The target was the FDX-ACB domain of human ferredoxin-fold anticodon-binding domain-containing protein 1.

Target sequence (residues written without a prefix): LYPPCYVHDVSFWIDQKKGFDELEFHTVARAVSQDTIISIQFLSRFQHPKTQQVSLCYRLTYQTCDKALTQQQVASMQSQFRKEIQQHLYVIPR

Starting antibody Fv (heavy chain H: and light chain L:, each numbered sequentially): VH: QVQLVQSGAEVKKPGASVKVSCKAFGYNFTNGFIHWVRQAPGQGLEWVGWINGFRGRTNYAQKFQGRVTMTRDTSISTAYMELSRLRSDDTAVYYCARRQGFKNGLDIWGQGTMVTVSS VL: DIQMTQSPSSVSASVGDRVTIACRASESILFHLNWYQQRPGKAPQLLIYAASNLQSGVPSRFSGSGSGTDFTLTINSLQPEDFATYYCQQDYSLSYTFGGGTKLEIK

Computed backbone of the complex, before any changes:
């Protein structure tokens, strides 16, 4: 049987003075998911018209080829990922 | 060998500040976090906060917000915790502990630093 | 903050006994739960991470189970060196919290 594919978006405010390290973002994603994330797609950039704060949104696709992932396993990976980017990068998840 | 070595015991009066150091050996200090956990005599463990070794980002327990400052000096692989406006109920052993990279759990602990706050 | 409640607060047992310690979270923490052992006068040591994984060097008589809000630590054949206080701790949130501890006394 073909394992299901799960899609989760993550959006977050960045610190424009400290910068956003996209390479480290990808590194965190792969480390947390143990390479279960097969796609990381940039979706959008939003700049708040009053505060000038910038947020980014990425789409993460979770899938394996050798065993089925459960929704709870993916939710745990996504939860851990949201926590880890706050700890490793200068971002605040939305 | 991987270890965390803390500064020595401190005796302070109420209202003073204390700064405890935690020096890391045997691993890349910037690849992980230092957490601070305290334990009052005869009591359980209480989390104080963490500092990211690489970026220096911090997060403090709400109870300590405004009284605690965590810093680090990456050139000497050392983390610091400073607690201000000390009260007698801040008397405790203060531990530093490592969370490595993206792993779960605090896998290496310092020996603890006794801070006594008395009149 | 996520509250962690341990039970019992203390337990007395004999060498060879099977002991189970419970930990309950105030909201679901999935499997983001760690267990520590603290012997008298010593720093805590990590036993179990992510609910059920033994830390390197921890004897196989220790095991952890559970997910969501209810977790257990089990010691299958109690040894004299196991008298200590045991703590659970969640790392689901950015702000960690510990349980109140369970003191294990061995006769």
């Amino acid at each position: 049987l073909y394992p299901p594919c799960y899609v989760h978006d993550v959006s977050f405010w960045i610190d424009q003075k400290k910068g956003f390290d996209e390479l480290e973002f990808h590194t965190v994603a792969r480390a947390v998911s143990q390479d279960t994330i097969i796609s990381i797609q940039f979706l959008s950039r939003f700049q708040h018209p009053k505060t000038q704060q910038v947020s980014l949104c990425y789409r993460l696709t979770y899938q394996t080829c050798d065993k089925a992932l459960t929704q709870q396993q993916v939710a745990s990976m996504q939860s851990q990922f949201r926590k880890e980017i706050q700890q490793h990068l200068y971002v605040i998840p939305r | 060998q991987v270890q965390l070595v803390q500064s020595g015991a401190e005796v302070k009066k109420p209202g003073a500040s204390v700064k405890v150091s935690c020096k890391a050996f045997g691993y890349n200090f910037t690849n992980g976090f230092i957490h601070w956990v305290r334990q009052a005599p005869g009591q359980g463990l209480e989390w104080v906060g963490w500092i990211n070794g690489f970026r220096g980002r911090t997060n403090y327990a709400q109870k300590f917000q405004g009284r605690v400052t965590m810093t680090r000096d990456t050139s000497i692989s050392t983390a610091y915790m400073e607690l201000s406006r000390l009260r007698s109920d801040d008397t405790a052993v203060y531990y530093c502990a490592r969370r490595q990279g993206f792993k779960n759990g605090l896998d290496i602990w310092g020996q603890g630093t006794m801070v006594t706050v008395s009149s | 903050d996520i509250q962690m409640t341990q039970s019992p607060s203390s337990v007395s047992a004999s060498v060879g006994d099977r002991v189970t310690i419970a930990c309950r979270a105030s909201e679901s923490i999935l499997f983001h739960l760690n267990w520590y052992q603290q012997r008298p006068g010593k720093a805590p040591q990590l036993l179990i991470y992510a609910a059920s994984n033994l830390q390197s060097g921890v004897p196989s008589r220790f095991s952890g189970s559970g997910s969501g809000t209810d977790f257990t630590l089990t010691i299958n054949s109690l040894q004299p060196e196991d008298f200590a206080t045991y703590y659970c701790q969640q790392d689901y949130s950015l702000s960690y919290t510990f349980g109140g501890g369970t003191k294990l006394e061995i006769k």

All structures and binding changes here were computed predictions, not measurements.

## Round 1: H:Phe102

The first mutation was H:phenylalanine 102 to tyrosine, in CDR-H3, where the ring had rested against Val28, Ala31, Glu84 and His88. With tyrosine in the binder, predicted affinity rose, and this design became the reference, the basis for further mutations.

Tyrosine kept most of the packing and hydrogen-bonded to Glu24, which lost its salt bridge to H:Arg55. The hydroxyl probably suited the acidic edge of this hydrophobic patch.

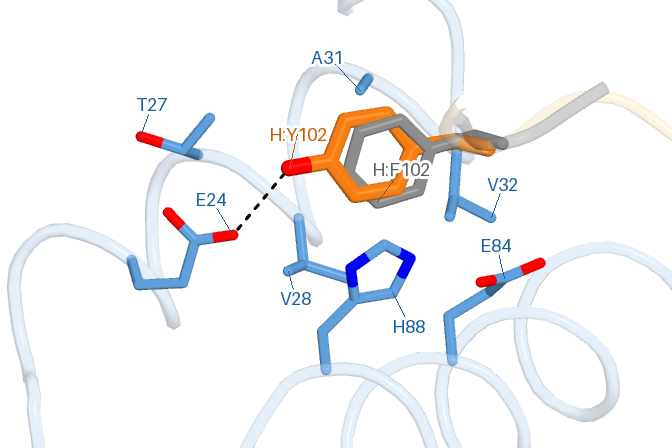
H:phenylalanine 102 (gray) to tyrosine (orange), with target residues including Glu24, Val28, Ala31 and His88 in blue. Dashes in these pictures mark polar contacts in a single prediction; the text counts only contacts that most of the models share.

## Round 2: L:Tyr92

L:tyrosine 92 to glutamine replaced a CDR-L3 residue that only grazed Ser79 and Lys83. When it was introduced, predicted binding was greatly weakened, and tyrosine stayed.

No reliable complex emerged. Such light contacts did not explain the loss, though the ring may have supported the loop's shape.

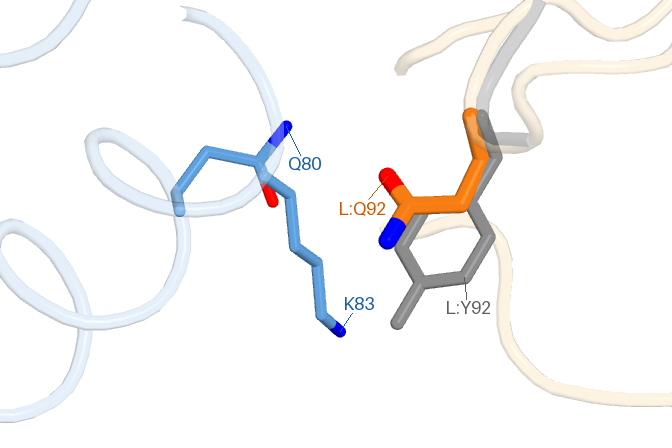
L:tyrosine 92 to glutamine, with target Gln80 and Lys83.

## Round 3: H:Phe33, H:Arg99, H:Tyr102

This round combined H:phenylalanine 33 to serine, H:arginine 99 to histidine and H:tyrosine 102 to leucine. H:Phe33, in CDR-H1, had lain against Gln87 and His88. In CDR-H3, H:Arg99 had paired with Glu84 and hydrogen-bonded to Gln87, while H:Tyr102 covered the Val28 patch. The resulting sequence was predicted to bind far more loosely and was discarded.

It could not be placed with confidence. Losing two aromatic rings and a salt bridge together left no single mutation to blame.

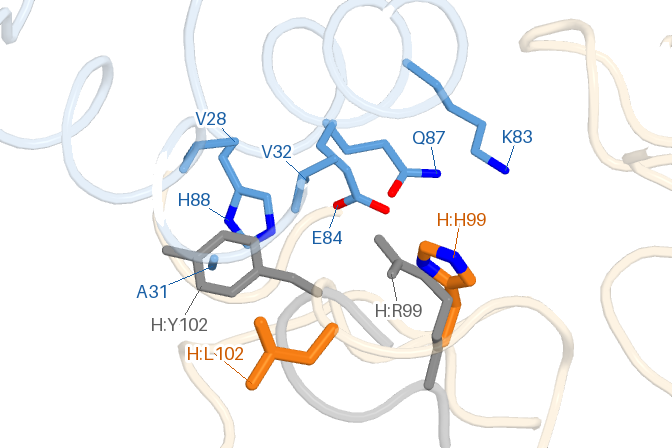
H:tyrosine 102 to leucine and H:arginine 99 to histidine, with target Val28, Glu84, Gln87 and His88.

## Round 4: H:Asn52, H:Gly101, L:Leu30

Next came H:asparagine 52 to arginine (CDR-H2), H:glycine 101 to asparagine (CDR-H3) and L:leucine 30 to glutamate (CDR-L1). H:Asn52 had hydrogen-bonded to Gln87's backbone and the glycine backbone to His88, while L:Leu30 touched Ala75 and Ser76. The model suggested that the trio greatly enhanced recognition, and all three entered the reference.

H:Arg52 formed a salt bridge with Glu24, which lost its bond to H:Tyr102, and hydrogen-bonded to His88's side chain and backbone. H:Asn101 leaned on His88, and L:Glu30 hydrogen-bonded to Ser79. This polar network plausibly helped, but the individual contributions were not separated.

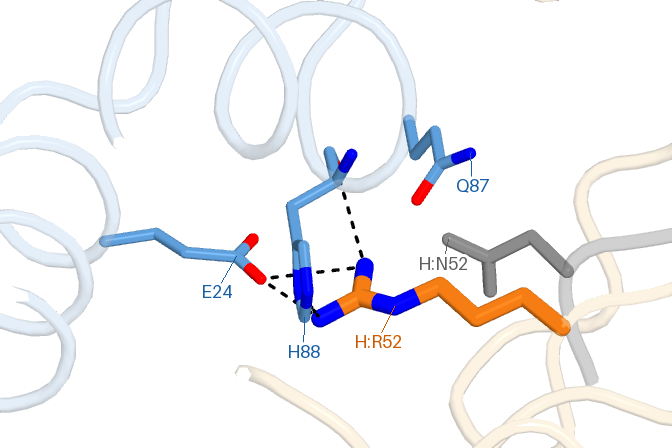
H:asparagine 52 to arginine, with target Glu24, Gln87 and His88.

## Round 5: L:Phe31

L:phenylalanine 31 to leucine removed a CDR-L1 ring lying across Ser76 and Ser79. With it, the binder's modelled hold was about unchanged, and the reference stood.

Leucine made no lasting target contact, but L:His32 shifted its packing from Lys83 to Ser79 and L:Tyr96 hydrogen-bonded to Gln87, perhaps compensating.

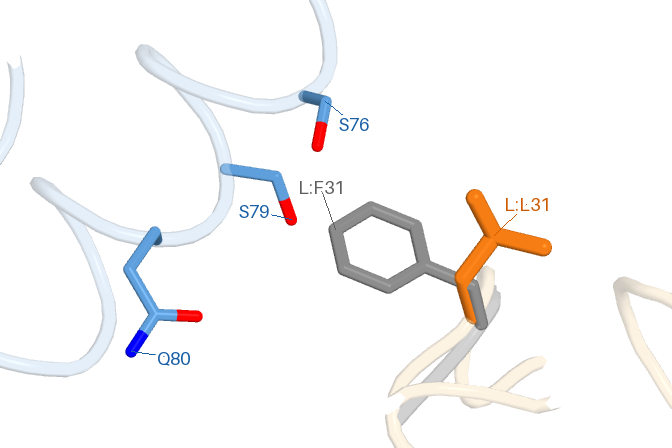
L:phenylalanine 31 to leucine, with target Ser76, Ser79 and Gln80.

## Round 6: H:Arg52, H:Tyr102, L:His32

Two reversions, H:arginine 52 to asparagine and H:tyrosine 102 to phenylalanine, accompanied L:histidine 32 to phenylalanine in CDR-L1. The arginine had engaged Glu24 and His88, the tyrosine the Val28 patch and Glu84, and the histidine Ser79 and Lys83. Following these mutations, the binder was predicted to bind about as strongly as before, and none was kept.

H:Asn52 scarcely reached the target, H:Phe102 preserved the packing, and L:Phe32 met Ser79, Gln80 and Lys83. A light-chain gain may have offset a small heavy-chain loss.

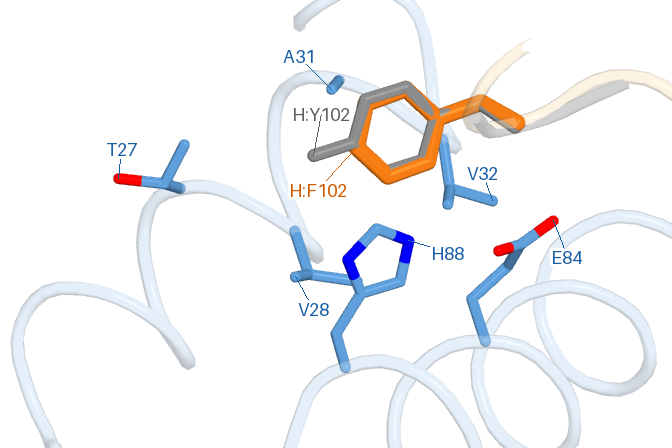
H:tyrosine 102 to phenylalanine, with target Val28, Ala31, Val32, Glu84 and His88.

## Round 7: H:Asn104

H:asparagine 104 to leucine altered a CDR-H3 residue hydrogen-bonded to Gln80 and Lys83. When leucine went in, computed affinity fell, so asparagine remained.

Leucine merely brushed both partners. It is similar in size, but its side chain cannot form hydrogen bonds, which likely explained the drop.

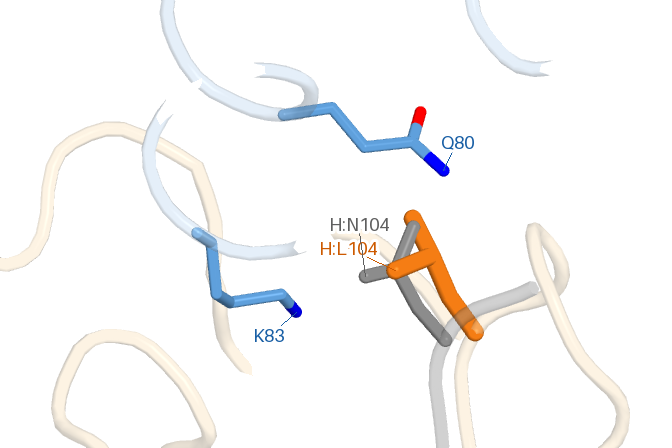
H:asparagine 104 to leucine, with target Gln80 and Lys83.

## Round 8: H:Arg99

H:arginine 99 to serine changed the partner of Glu84 and Gln87. Introduced alone into the reference, it sharply weakened predicted binding and was dropped.

The model found no dependable binding arrangement. Short, neutral serine presumably could neither reach these residues nor balance Glu84's charge.

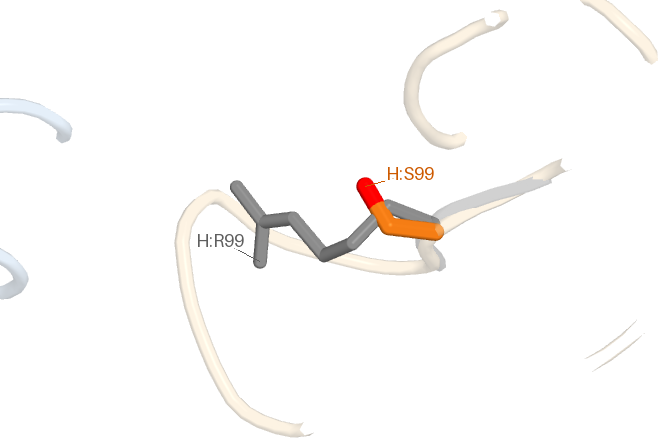
H:arginine 99 to serine, with no target residue near enough to draw.

## Round 9: L:Phe31

L:phenylalanine 31 to histidine exchanged the ring over Ser76 and Ser79 for a polar one. This sequence bound more loosely in the prediction and was set aside.

Histidine touched Ser76 and even hydrogen-bonded to it. Since leucine had been tolerated, nonpolar character may have mattered more here than direct contact.

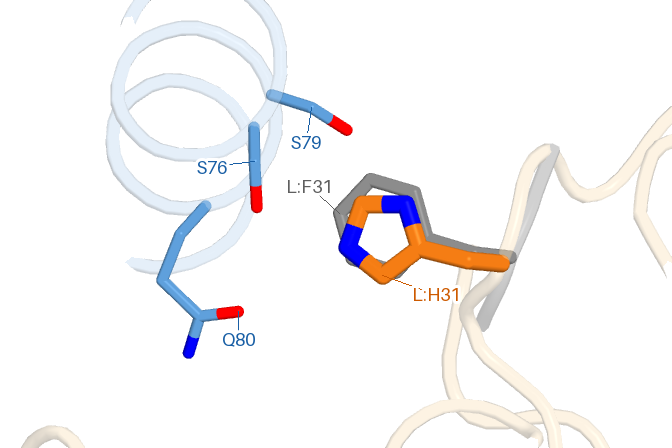
L:phenylalanine 31 to histidine, with target Ser76, Ser79 and Gln80.

## Round 10: H:Phe33, H:Arg99, H:Asn104

H:phenylalanine 33 to tyrosine, H:arginine 99 to asparagine and H:asparagine 104 to histidine came together. The old residues had contacted Gln80, Lys83, Glu84, Gln87 and His88 along one helix. Modelling suggested that the set severely hindered recognition, and the reference was retained.

No trustworthy complex was obtained. Given round 8, losing the arginine may have sufficed, although the other mutations could have contributed.

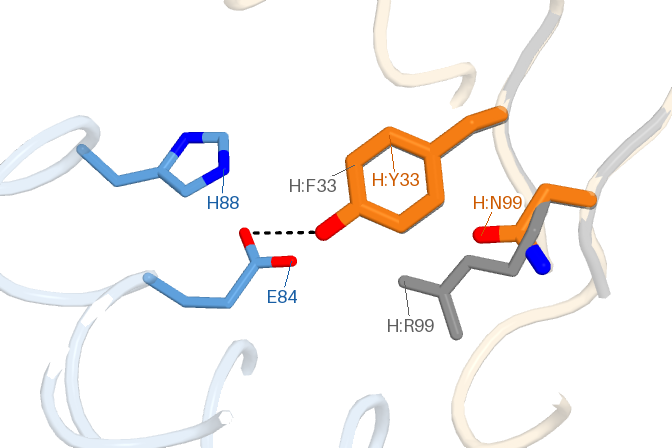
H:phenylalanine 33 to tyrosine and H:arginine 99 to asparagine, with target Glu84 and His88.

## Round 11: H:Gly53

H:glycine 53 to proline affected a CDR-H2 position with no consistent target contact. With proline, the predicted hold was essentially the same, and glycine stayed.

Proline also stayed clear of the target, and the loop apparently accommodated its rigidity.

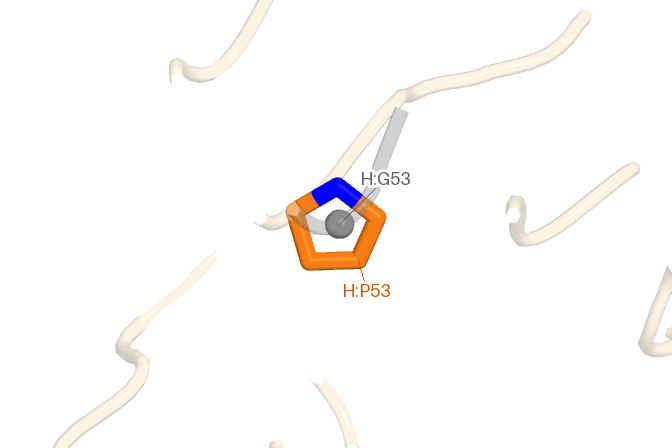
H:glycine 53 to proline, with no target residue near enough to draw.

## Round 12: H:Arg52, H:Arg57, L:Phe31

The mutations were H:arginine 52 to glutamine, H:arginine 57 to aspartate and L:phenylalanine 31 to asparagine. H:Arg52 had held Glu24 and His88, its CDR-H2 neighbour H:Arg57 had met Gln86's backbone and Tyr90, and L:Phe31 had covered Ser76 and Ser79. Afterwards, the binder was expected to bind far more weakly, and the set was rejected.

Its placement was uncertain. Making CDR-H2 less positive near Asp21 and Glu24 was one possible cause, though not an isolated one.

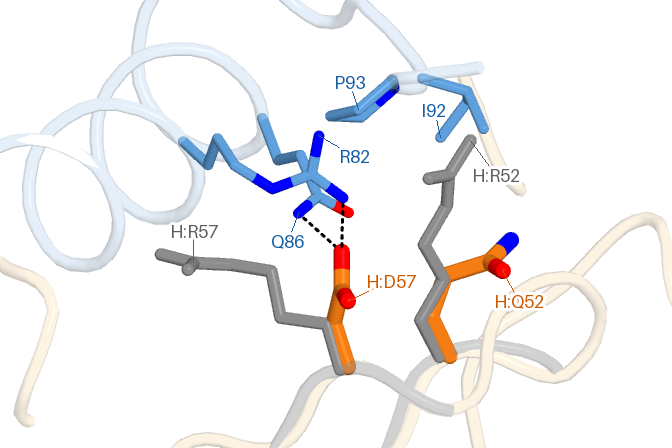
H:arginine 57 to aspartate and H:arginine 52 to glutamine, the old binder overlaid on the new pose, with target Arg82, Gln86, Ile92 and Pro93.

## Round 13: L:Leu94

L:leucine 94 to asparagine changed a CDR-L3 residue nestled against Gln86 and Gln87. With asparagine put in, predicted affinity held roughly steady, and leucine was kept.

Asparagine only skimmed the two glutamines, suggesting that this packing contributed little.

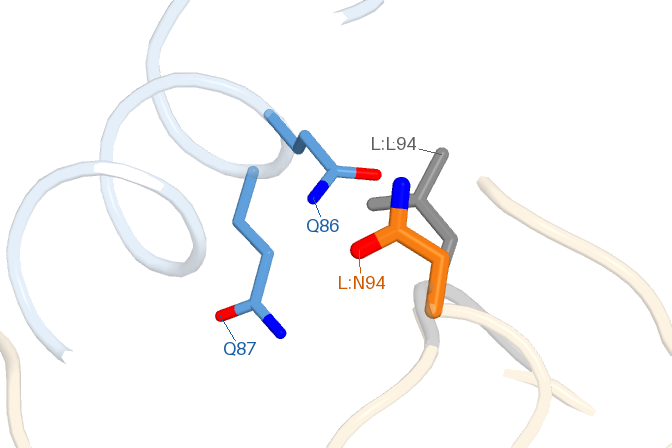
L:leucine 94 to asparagine, with target Gln86 and Gln87.

## Round 14: L:His32

L:histidine 32 to phenylalanine now appeared alone. Histidine had hydrogen-bonded to Ser79 and rested on Lys83. On its introduction, modelled binding improved slightly, and the mutation joined the reference.

Phenylalanine gave up the hydrogen bond but spread across Ser79, Gln80 and Lys83, probably fitting the carbon portions of those polar side chains.

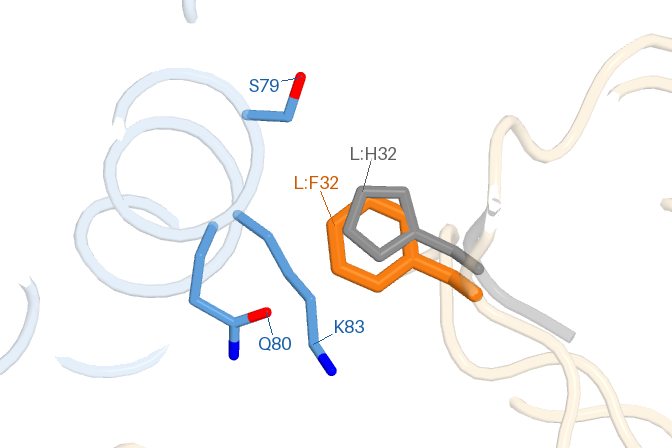
L:histidine 32 to phenylalanine, with target Ser79, Gln80 and Lys83.

## Round 15: H:Arg55, H:Lys103, L:Phe32

This round joined H:arginine 55 to phenylalanine, H:lysine 103 to asparagine and L:phenylalanine 32 to leucine. H:Arg55 (CDR-H2) had formed a salt bridge with Asp21, H:Lys103 (CDR-H3) had grazed Gln80 and Glu84, and L:Phe32 had covered Ser79, Gln80 and Lys83. The sequence carrying all three was predicted to bind much more loosely and was discarded.

No convincing complex formed in the model. Lost positive charge, reduced packing or both could have been responsible.

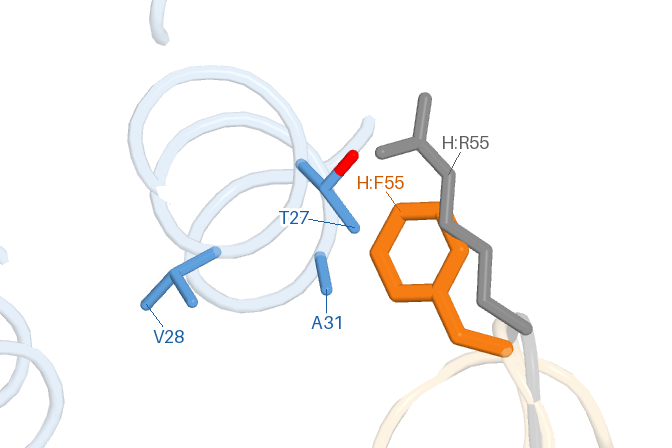
H:arginine 55 to phenylalanine, the old binder overlaid on the new pose, with target Thr27, Val28 and Ala31.

## Round 16: H:Trp50

H:tryptophan 50 to histidine replaced a CDR-H2 ring pressed against Gln87. The model suggested that this hindered recognition, so tryptophan stayed.

Histidine kept no stable contact, its smaller ring probably falling short of Gln87.

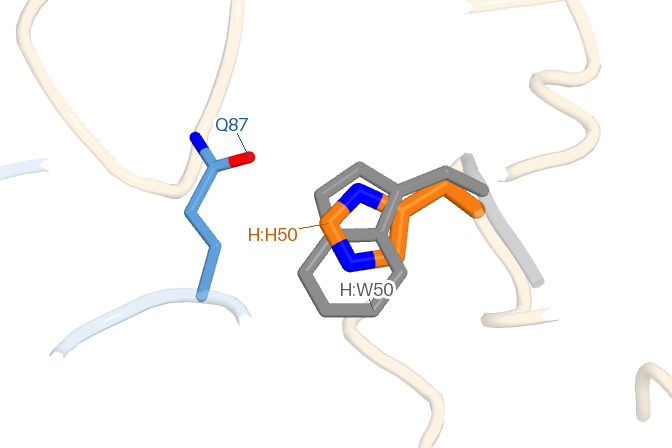
H:tryptophan 50 to histidine, with target Gln87.

## Round 17: H:Asn101

H:asparagine 101 to glutamine lengthened the side chain beside His88 by one carbon. With it, the computed hold loosened, and asparagine remained.

Glutamine still lay against His88, so the contacts did not explain the decline.

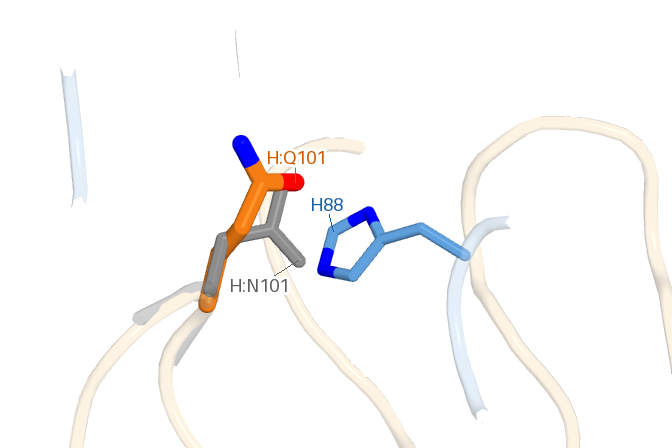
H:asparagine 101 to glutamine, with target His88.

## Round 18: H:Asn101

H:asparagine 101 to phenylalanine put a ring at the same His88 contact. Following this mutation, the binder was predicted to bind more weakly, and the reference stood.

Phenylalanine reached Ala31 as well as His88, but H:Tyr102 lost its packing against Val28, Ala31 and Val32. The added bulk apparently displaced its neighbour.

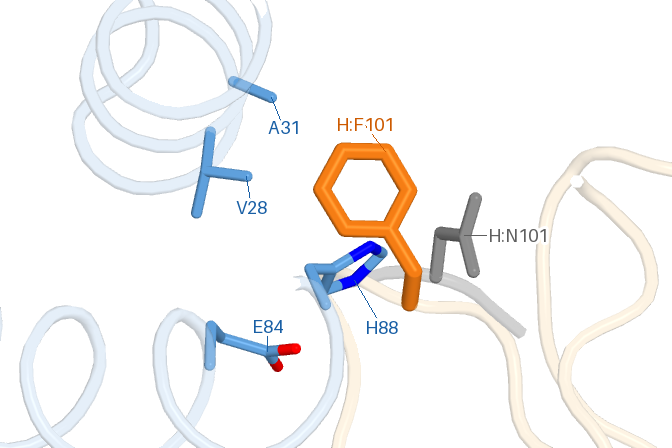
H:asparagine 101 to phenylalanine, with target Val28, Ala31, Glu84 and His88.

## What the predictions favored

The best design came from round 14 and was predicted to bind far better than the start. It carried H:Arg52, H:Asn101, H:Tyr102, L:Glu30 and L:Phe32.

Final sequence: VH: QVQLVQSGAEVKKPGASVKVSCKAFGYNFTNGFIHWVRQAPGQGLEWVGWIRGFRGRTNYAQKFQGRVTMTRDTSISTAYMELSRLRSDDTAVYYCARRQNYKNGLDIWGQGTMVTVSS VL: DIQMTQSPSSVSASVGDRVTIACRASESIEFFLNWYQQRPGKAPQLLIYAASNLQSGVPSRFSGSGSGTDFTLTINSLQPEDFATYYCQQDYSLSYTFGGGTKLEIK

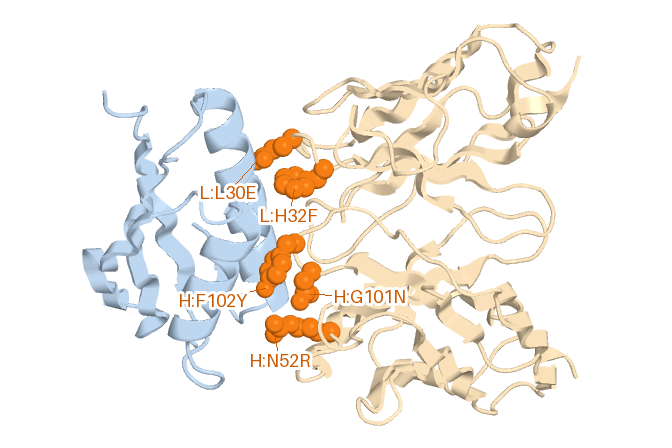
The final complex, with the target pale blue, the binder pale orange and side chains differing from the start as orange spheres.

The predictions favored a binder centred on the target helix spanning Ser76 to His88. Single mutations supported a long, positive side chain at H:99 for Glu84 and Gln87, a hydrogen-bonding amide at H:104 for Gln80 and Lys83, and a large ring at H:50. Phenylalanine at L:32 added a little, and tyrosine at L:92 mattered greatly despite its faint contacts.

The Val28, Ala31 and Val32 patch suited an aromatic H:102, with a compact neighbour at H:101. The best design also placed CDR-H2 arginines against Asp21, Glu24 and exposed backbone, H:Phe33 against Gln87 and His88, and L:Glu30 at Ser79. These were changed only in combination, however, and one variant lacking H:Arg52 fared about as well as its reference.

H:53 and L:94 tolerated the replacements tried. The predictions argued against removing H:Arg99 or L:Tyr92, shrinking H:50, enlarging H:101 beyond asparagine, making H:104 hydrophobic or making L:31 polar.